Client: The target is a Trm112 family protein from Staphylothermus marinus: MMRYWGIDYIKCIYCSNYPLKLIVLDYVKESIDTAGLEKPLCRNYCGYLNESIQKNKEYPCNECLSIGIREAVLYCDKCNRWYPVINGILQMLRDNKRKESVEKEFLKKWSDKLPKQIVYEGKPFNLSNI

The starting binder is a nanobody, numbered sequentially along its chain: DVQLVESGGGSVQAGGSLRLSCAASGRTISDLNLAWFRQAPGKEREFVVAIIQEYGTTSYADSVKGRFTISVDNAKDTVYLQMNSLKPEDTAVYYCAAVEAVTRYEEFYEYWGLGTQVTVSS

Folding the sequences together gives this model.
């Protein structure tokens, strides 16, 4: 199950851009026992608040961990590439391993919720010719 | 289509308060995630606060935390920004924005108001 904390260590596989921008489309709330966990959970970047980790700042890690991400997009704002999360699993594949029909169906499914710059201008596949 | 109209801006002395309103039309805001951004003269537009209605959570920029409060009246399709203990550094045009997806990134917000000026004098 994809979680917001994954943003702390995930980079674009083409241009190494960090952090990637997470857009959540579908999720589940779960009761998670976080007692005994050292916080902040992240070392460098809080993907939940979209900010770098600052010393002596409290972060809402209990709230963050309660969110299981089922469907989402990770977006690279340097190379304009997007990577889907499907059924809670990040699909971070190089372009030659991605299937155009599958990728466009994902975009069509979520086109009403996804930002238009991703749906119509994103790489490697988009809906601009439809 | 969603249209956003801000109001409540004005001039106030440092230490004072203002309440901004953002009225939405075209669809209910209960389906939207909402934010306030601001832009001071000669600066880039910056994040102030977001409410992620799907999670029932809010997040504030550090510079306004404890002084500003966002609230939503879904029955009136209106978002508010209560601004207390105002400082000259809070002088800016304040923009209401909305998006359907769960995100706090400015570039993904699709619906924007025209903004309302807030001026804080010493």
């Amino acid at each position: 199950m994809m979680r917001y904390w994954g943003i702390d260590y995930i980079k674009c596989i083409y241009c190494s851009n960090y952090p990637l921008k997470l857009i959540v489309l579908d999720y589940v709330k779960e009761s998670i026992d976080t007692a005994g966990l050292e916080k902040p959970l992240c070392r460098n970047y809080c993907g939940y608040l979209n900010e770098s980790i600052q010393k002596n700042k409290e972060y809402p890690c209990n709230e963050c961990l309660s969110i299981g991400i089922r469907e989402a997009v990770l977006y690279c704002d340097k190379c304009n590439r997007w990577y889907p999360v499907i059924n809670g699993i990040l699909q971070m594949l190089r372009d030659n391993k991605r299937k155009e029909s599958v990728e466009k169906e994902f975009l069509k499914k979520w086109s009403d919720k996804l930002p238009k710059q991703i749906v119509y201008e994103g790489k490697p596949f988009n809906l601009s010719n439809i | 289509d969603v249209q956003l109209v801000e109001s409540g801006g004005g001039s106030v002395q440092a230490g004072g308060s203002l309440r901004l309103s953002c009225a939405a039309s075209g669809r209910t805001i209960s389906d939207l995630n909402l934010a306030w951004f601001r832009q001071a003269p000669g600066k880039e537009r910056e994040f102030v606060v977001a409410i992620i209605q799907e999670y029932g959570t809010t997040s504030y920029a550090d510079s306004v935390k404890g002084r500003f409060t966002i609230s939503v009246d879904n029955a009136k399709d209106t978002v508010y920004l209560q601004m207390n203990s105002l400082k000259p550094e809070d002088t800016a045009v304040y923009y209401c924005a909305a998006v359907e997806a769960v995100t706090r990134y400015e570039e993904f917000y699709e619906y924007w108001g025209l903004g309302t000026q807030v001026t804080v004098s010493s």

Consultant: All structures and binding effects here are computed, not measured.

Client: Does F108Q make the binder–target association less stable?

Consultant: Yes, it is predicted to become far less stable. The binder's Phe108, in CDR3, rests against target Lys21, Ile23, Tyr75, Pro115, Gln117 and Ile118. Glutamine yields no reliable pose, probably because a polar amide poorly replaces a ring on this largely nonpolar patch. The starting design remains the running best.

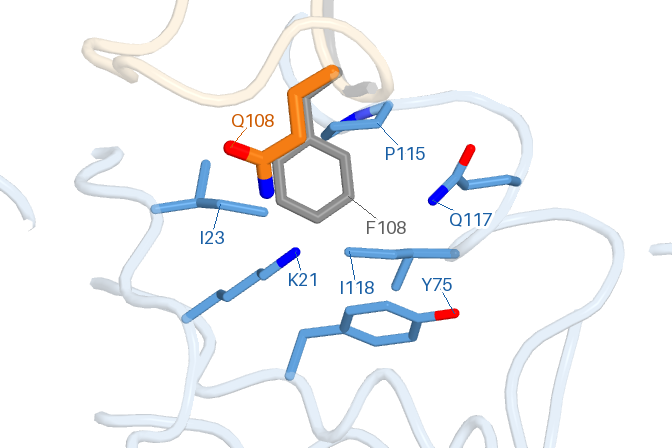
F108Q overlaid on the earlier pose near target Ile23, Tyr75 and Pro115, with the old side chain gray, the new one orange and target residues blue. Dashes in these pictures mark polar contacts in a single prediction; the text counts only contacts that most of the models share.

Client: Is the E100L/R104D variant a stronger or weaker binder than the running best?

Consultant: Much weaker, by prediction. In CDR3, Glu100 lies against target Lys113, and Arg104 hydrogen-bonds to the backbone of target Tyr48. Aspartate cannot donate that bond, but with two mutations and no dependable pose, neither can be singled out. Both are dropped.

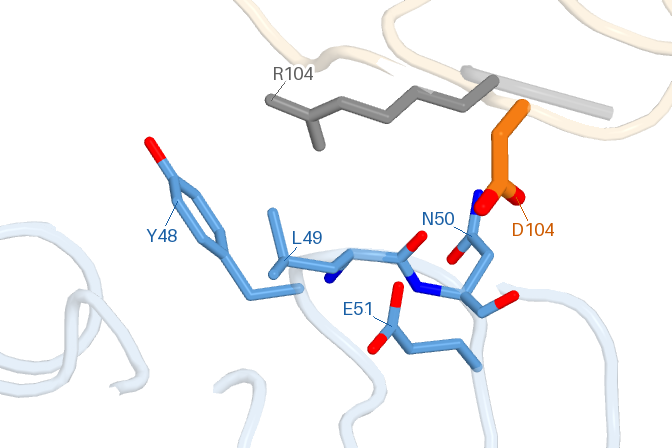
R104D overlaid on the earlier pose near target Tyr48, Leu49, Asn50 and Glu51.

Client: Assume F108V is introduced. Is binding predicted to drop?

Consultant: Yes, it is predicted to drop sharply, again without a trustworthy pose. Valine is nonpolar but probably too short to span the surface from target Ile23 to Pro115. Together with the glutamine result, this suggests the site needs a broad hydrophobic group. Phe108 stays.

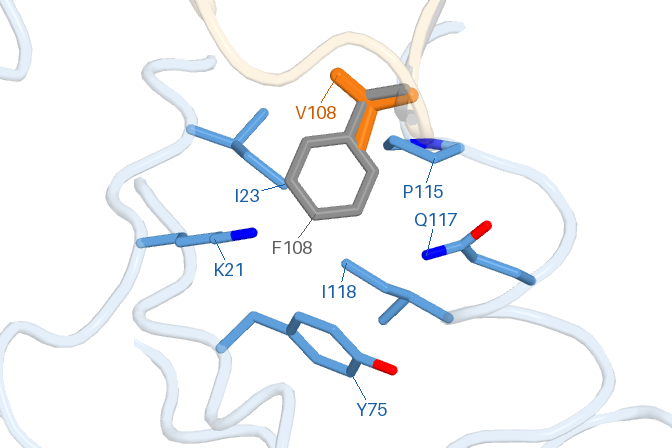
F108V overlaid on the earlier pose near target Ile23, Tyr75, Pro115 and Ile118.

Client: Does E100R destabilize the association?

Consultant: No, the modelled association becomes far more stable. Glu100 only leans on target Lys113. Arginine keeps that contact, adds one with target Asp112 and hydrogen-bonds to its backbone, although the binder's Tyr105 loses a hydrogen bond to target Asn50. A long, positive hydrogen-bond donor seems to suit this acidic helix residue. This becomes the running best.

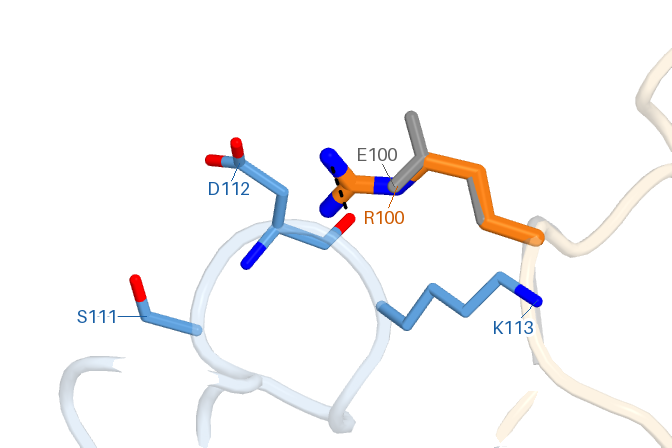
E100R beside target Ser111, Asp112 and Lys113.

Client: Is the E54P variant stronger or weaker than the running best?

Consultant: It is predicted to be weaker. Glu54, in CDR2, touches target Tyr27, makes a backbone hydrogen bond with it and forms a salt bridge with target Lys113. Proline preserves both Tyr27 contacts but loses the bridge. Lost charge or a stiffer loop may explain the decline, despite a new salt bridge from the binder's Arg100 to target Asp112. Glu54 stays.

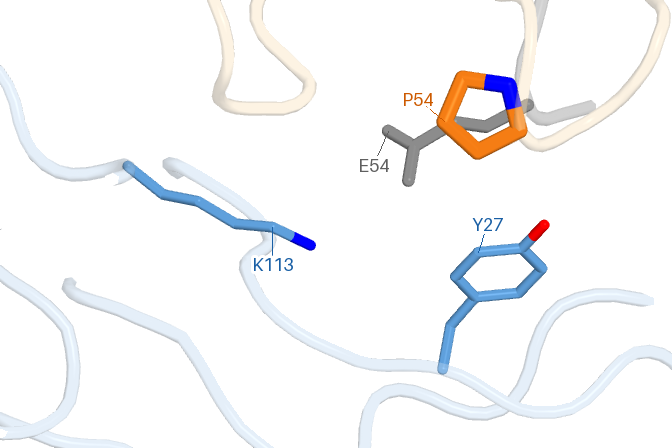
E54P beside target Tyr27 and Lys113.

Client: Assume E54P/E107P is introduced. Is binding predicted to drop?

Consultant: Yes, it is predicted to drop. Pro54 again gives up the bridge to target Lys113. In CDR3, Glu107 pairs with target Lys21 while sitting near the like-charged Asp77; proline merely grazes target Gln117. The binder's Tyr105 also loses contacts with target Tyr45 and Asn50. Since E54P alone is already unfavorable, the share due to E107P is unclear. Neither is kept.

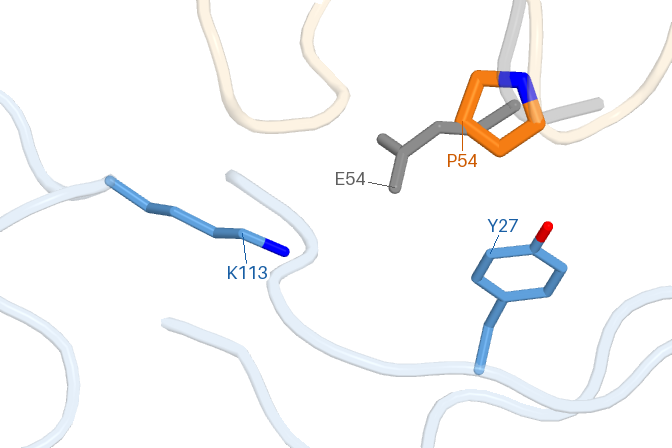
E54P, from the E54P/E107P variant, beside target Tyr27 and Lys113.

Client: Does E110H make the association less stable?

Consultant: No, computed stability is about the same. Glu110, in CDR3, only brushes target Lys113, Leu114 and Pro115, and histidine makes no lasting contact, so there seems little to lose. The bridge from the binder's Glu54 to target Lys113 also disappears, suggesting that its loss is not the whole story for E54P. The running best is unchanged.

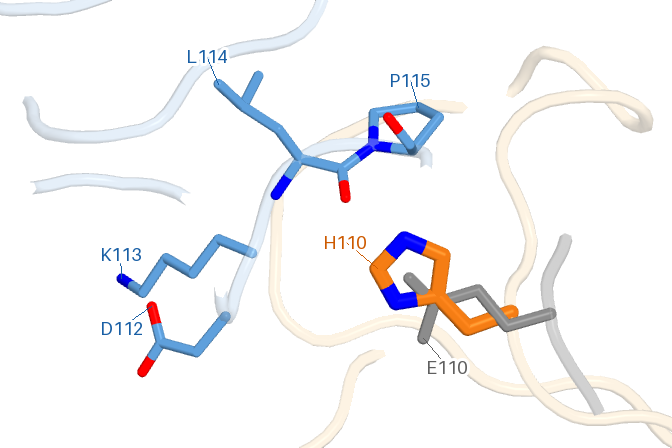
E110H near target Asp112, Lys113, Leu114 and Pro115.

Client: Is the E110Q variant a stronger or weaker binder?

Consultant: Stronger, according to the prediction. Where glutamate hardly engages, glutamine hydrogen-bonds to the backbone of target Asp112. The binder's Arg100 gains a salt bridge to that aspartate, while Glu54 loses its own to target Lys113. Histidine also removes the negative charge without benefit, so the amide's reach and hydrogen bonding probably matter. E110Q joins E100R in the running best.

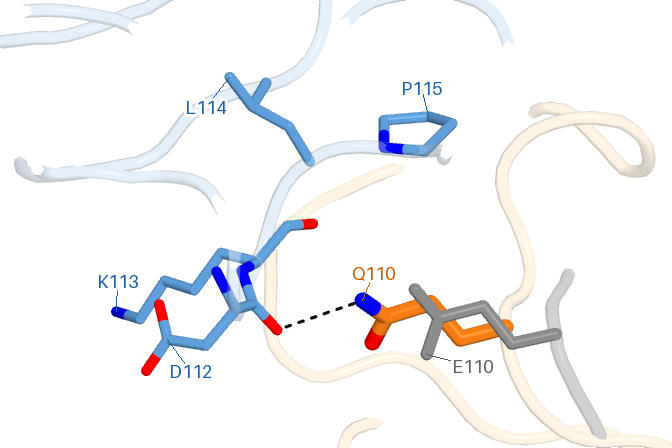
E110Q near target Asp112, Lys113, Leu114 and Pro115.

Client: Assume R100Y is introduced. Is binding predicted to drop?

Consultant: Yes, predicted binding falls steeply. Arg100 holds target Asp112 through packing, a salt bridge and a hydrogen bond to its backbone. Tyrosine loses all of these and touches only target Lys113, like the original glutamate. That points to engagement of Asp112 as arginine's advantage, and Arg100 stays.

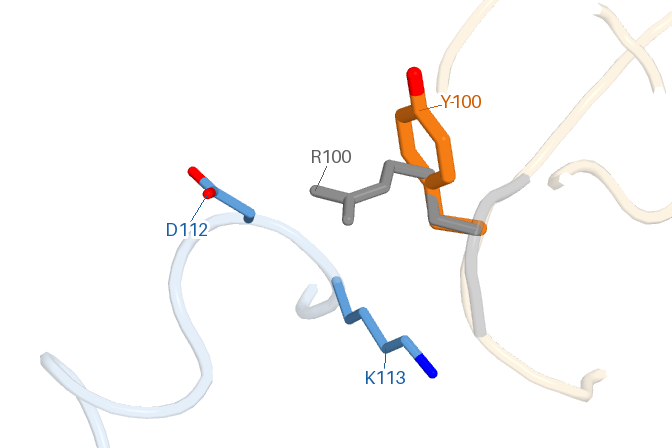
R100Y beside target Asp112 and Lys113.

Client: Does Y105S make the association less stable?

Consultant: Yes, it is expected to become less stable. Tyr105, in CDR3, lies against target Lys21 and Asn50 and hydrogen-bonds to target Tyr45. Serine offers just a hydrogen bond to Asn50, and the binder's Glu107 loses some contact too. A hydroxyl apparently cannot replace the ring's surface and reach, so Tyr105 is retained.

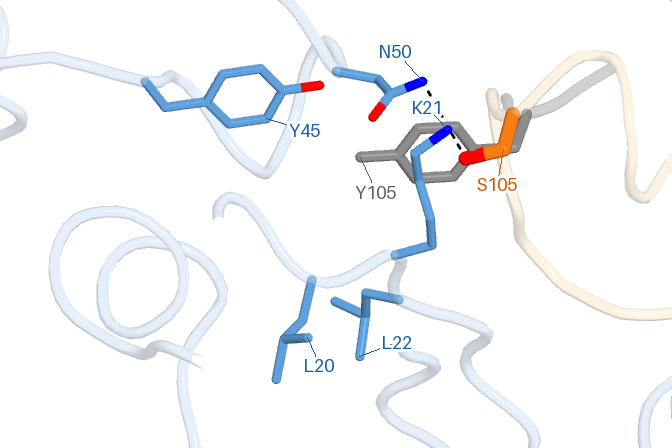
Y105S near target Lys21, Tyr45 and Asn50.

Client: Is the T103D variant stronger or weaker than the running best?

Consultant: Far weaker in the prediction. Thr103, in CDR3, sits against target Ile23. Aspartate produces no credible pose, so its contacts are unknown, but pressing a charge against that hydrophobic strand residue is plausibly costly. Thr103 stays.

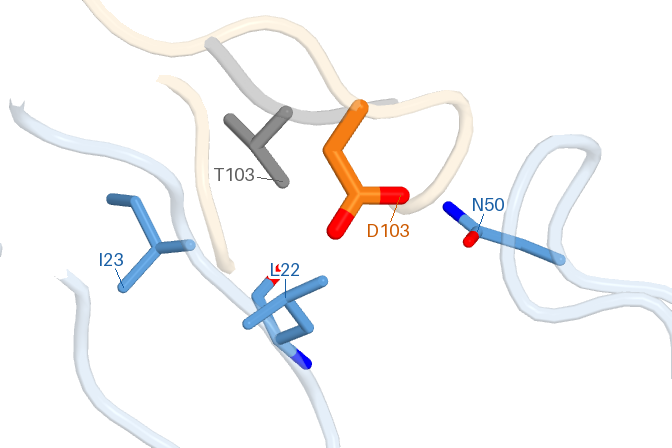
T103D overlaid on the earlier pose near target Leu22, Ile23 and Asn50.

Client: Assume E107A is introduced. Is binding predicted to drop?

Consultant: No, it is predicted to stay level. Alanine gives up the packing and salt bridge with target Lys21 and a backbone hydrogen bond with target Gln117, which it now scarcely reaches. It also removes the like-charge pairing with target Asp77, which instead hydrogen-bonds to the binder's Tyr105. The losses and gains may cancel. The mutation is not carried forward.

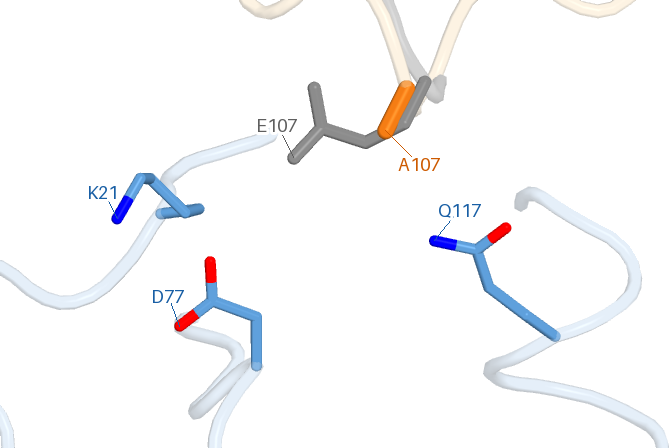
E107A near target Lys21, Asp77 and Gln117.

Client: Does E107I destabilize the association?

Consultant: No, modelled stability is about the same. Isoleucine trades glutamate's polar interactions, favorable and unfavorable, for packing against target Lys21 and Tyr75. With charged, small and branched side chains all on par, this position looks tolerant. The running best keeps Glu107.

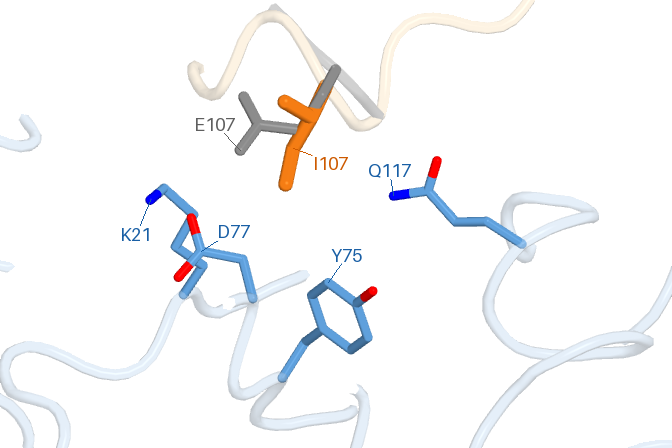
E107I near target Lys21, Tyr75, Asp77 and Gln117.

Client: Is the A101G/V102I variant a stronger or weaker binder?

Consultant: It is predicted to be stronger. In CDR3, Ala101 touches target Ile23 and Lys113; glycine instead forms a backbone-to-backbone hydrogen bond with Lys113. Ile102 keeps valine's backbone pairing with target Val24 and adds packing on Val24 and Tyr27. The binder's Arg27, in CDR1, gains a salt bridge to target Asp112, and Glu54 regains its bridge, while Arg100 and Gln110 lose their bonds to the Asp112 backbone. A closer fit of the loop may be responsible, but neither mutation can be credited alone. Both enter the running best.

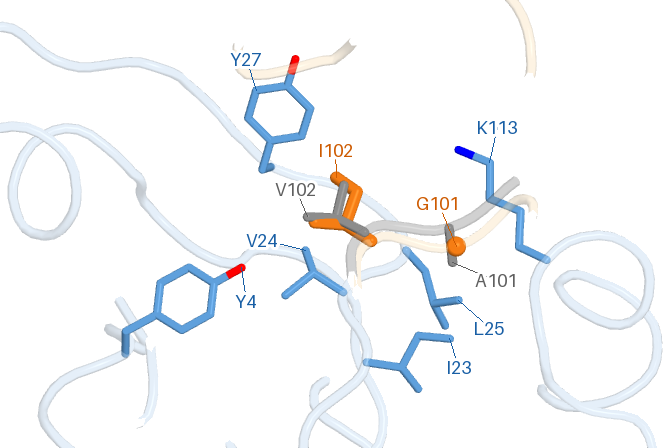
A101G/V102I near target Ile23, Val24, Tyr27 and Lys113.

Client: Assume E54F is introduced. Is binding predicted to drop?

Consultant: Yes, it is predicted to drop. Phenylalanine still touches target Tyr27 but loses the backbone hydrogen bond to it and the salt bridge to target Lys113. With both proline and phenylalanine faring worse, a flexible polar side chain seems preferable here. Glu54 stays.

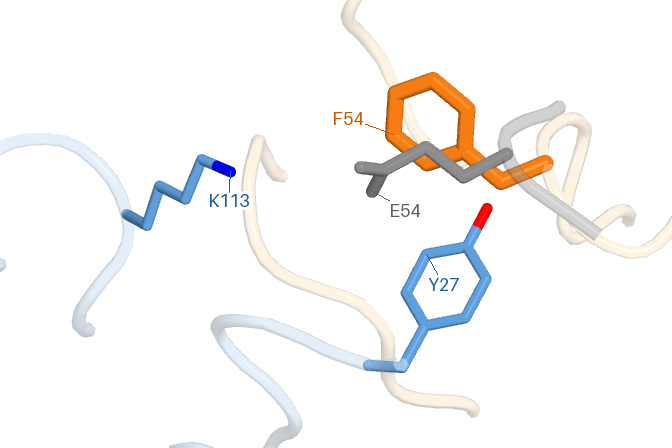
E54F beside target Tyr27 and Lys113.

Client: Which design is best overall?

Consultant: The one carrying E100R/A101G/V102I/E110Q, predicted to bind far better than the start, with a confidently modelled interface: DVQLVESGGGSVQAGGSLRLSCAASGRTISDLNLAWFRQAPGKEREFVVAIIQEYGTTSYADSVKGRFTISVDNAKDTVYLQMNSLKPEDTAVYYCAAVRGITRYEEFYQYWGLGTQVTVSS

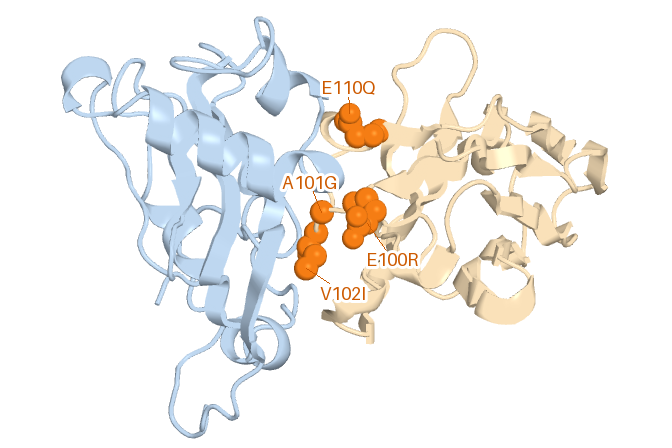
The whole final complex, with the target pale blue, the binder pale orange and side chains that differ from the start as orange spheres.

Client: What does this target want from a binder?

Consultant: The predictions favor an interface carried mainly by CDR3. Binder position 108 wants a broad hydrophobic ring over target Ile23, Tyr75, Pro115 and Ile118, and position 105 a tyrosine reaching target Lys21, Tyr45 and Asn50. Arginine at 100 suits target Asp112. Glutamine at 110 suits the nearby backbone, bonding to that of target Lys116 in the final model. Gly101 and Ile102 are favored as a pair, making backbone bonds to target Lys113 and Val24.

In CDR2, glutamate is preferred at 54. The binder's Tyr55 contacts target Tyr4, Tyr27, Tyr48 and Ile67, though no variant tests its importance. Position 107 accepts alanine or isoleucine without gain.

The predictions argue against glutamine or valine at 108, serine at 105, aspartate at 103, glutamate or tyrosine at 100, proline or phenylalanine at 54, and the E100L/R104D combination.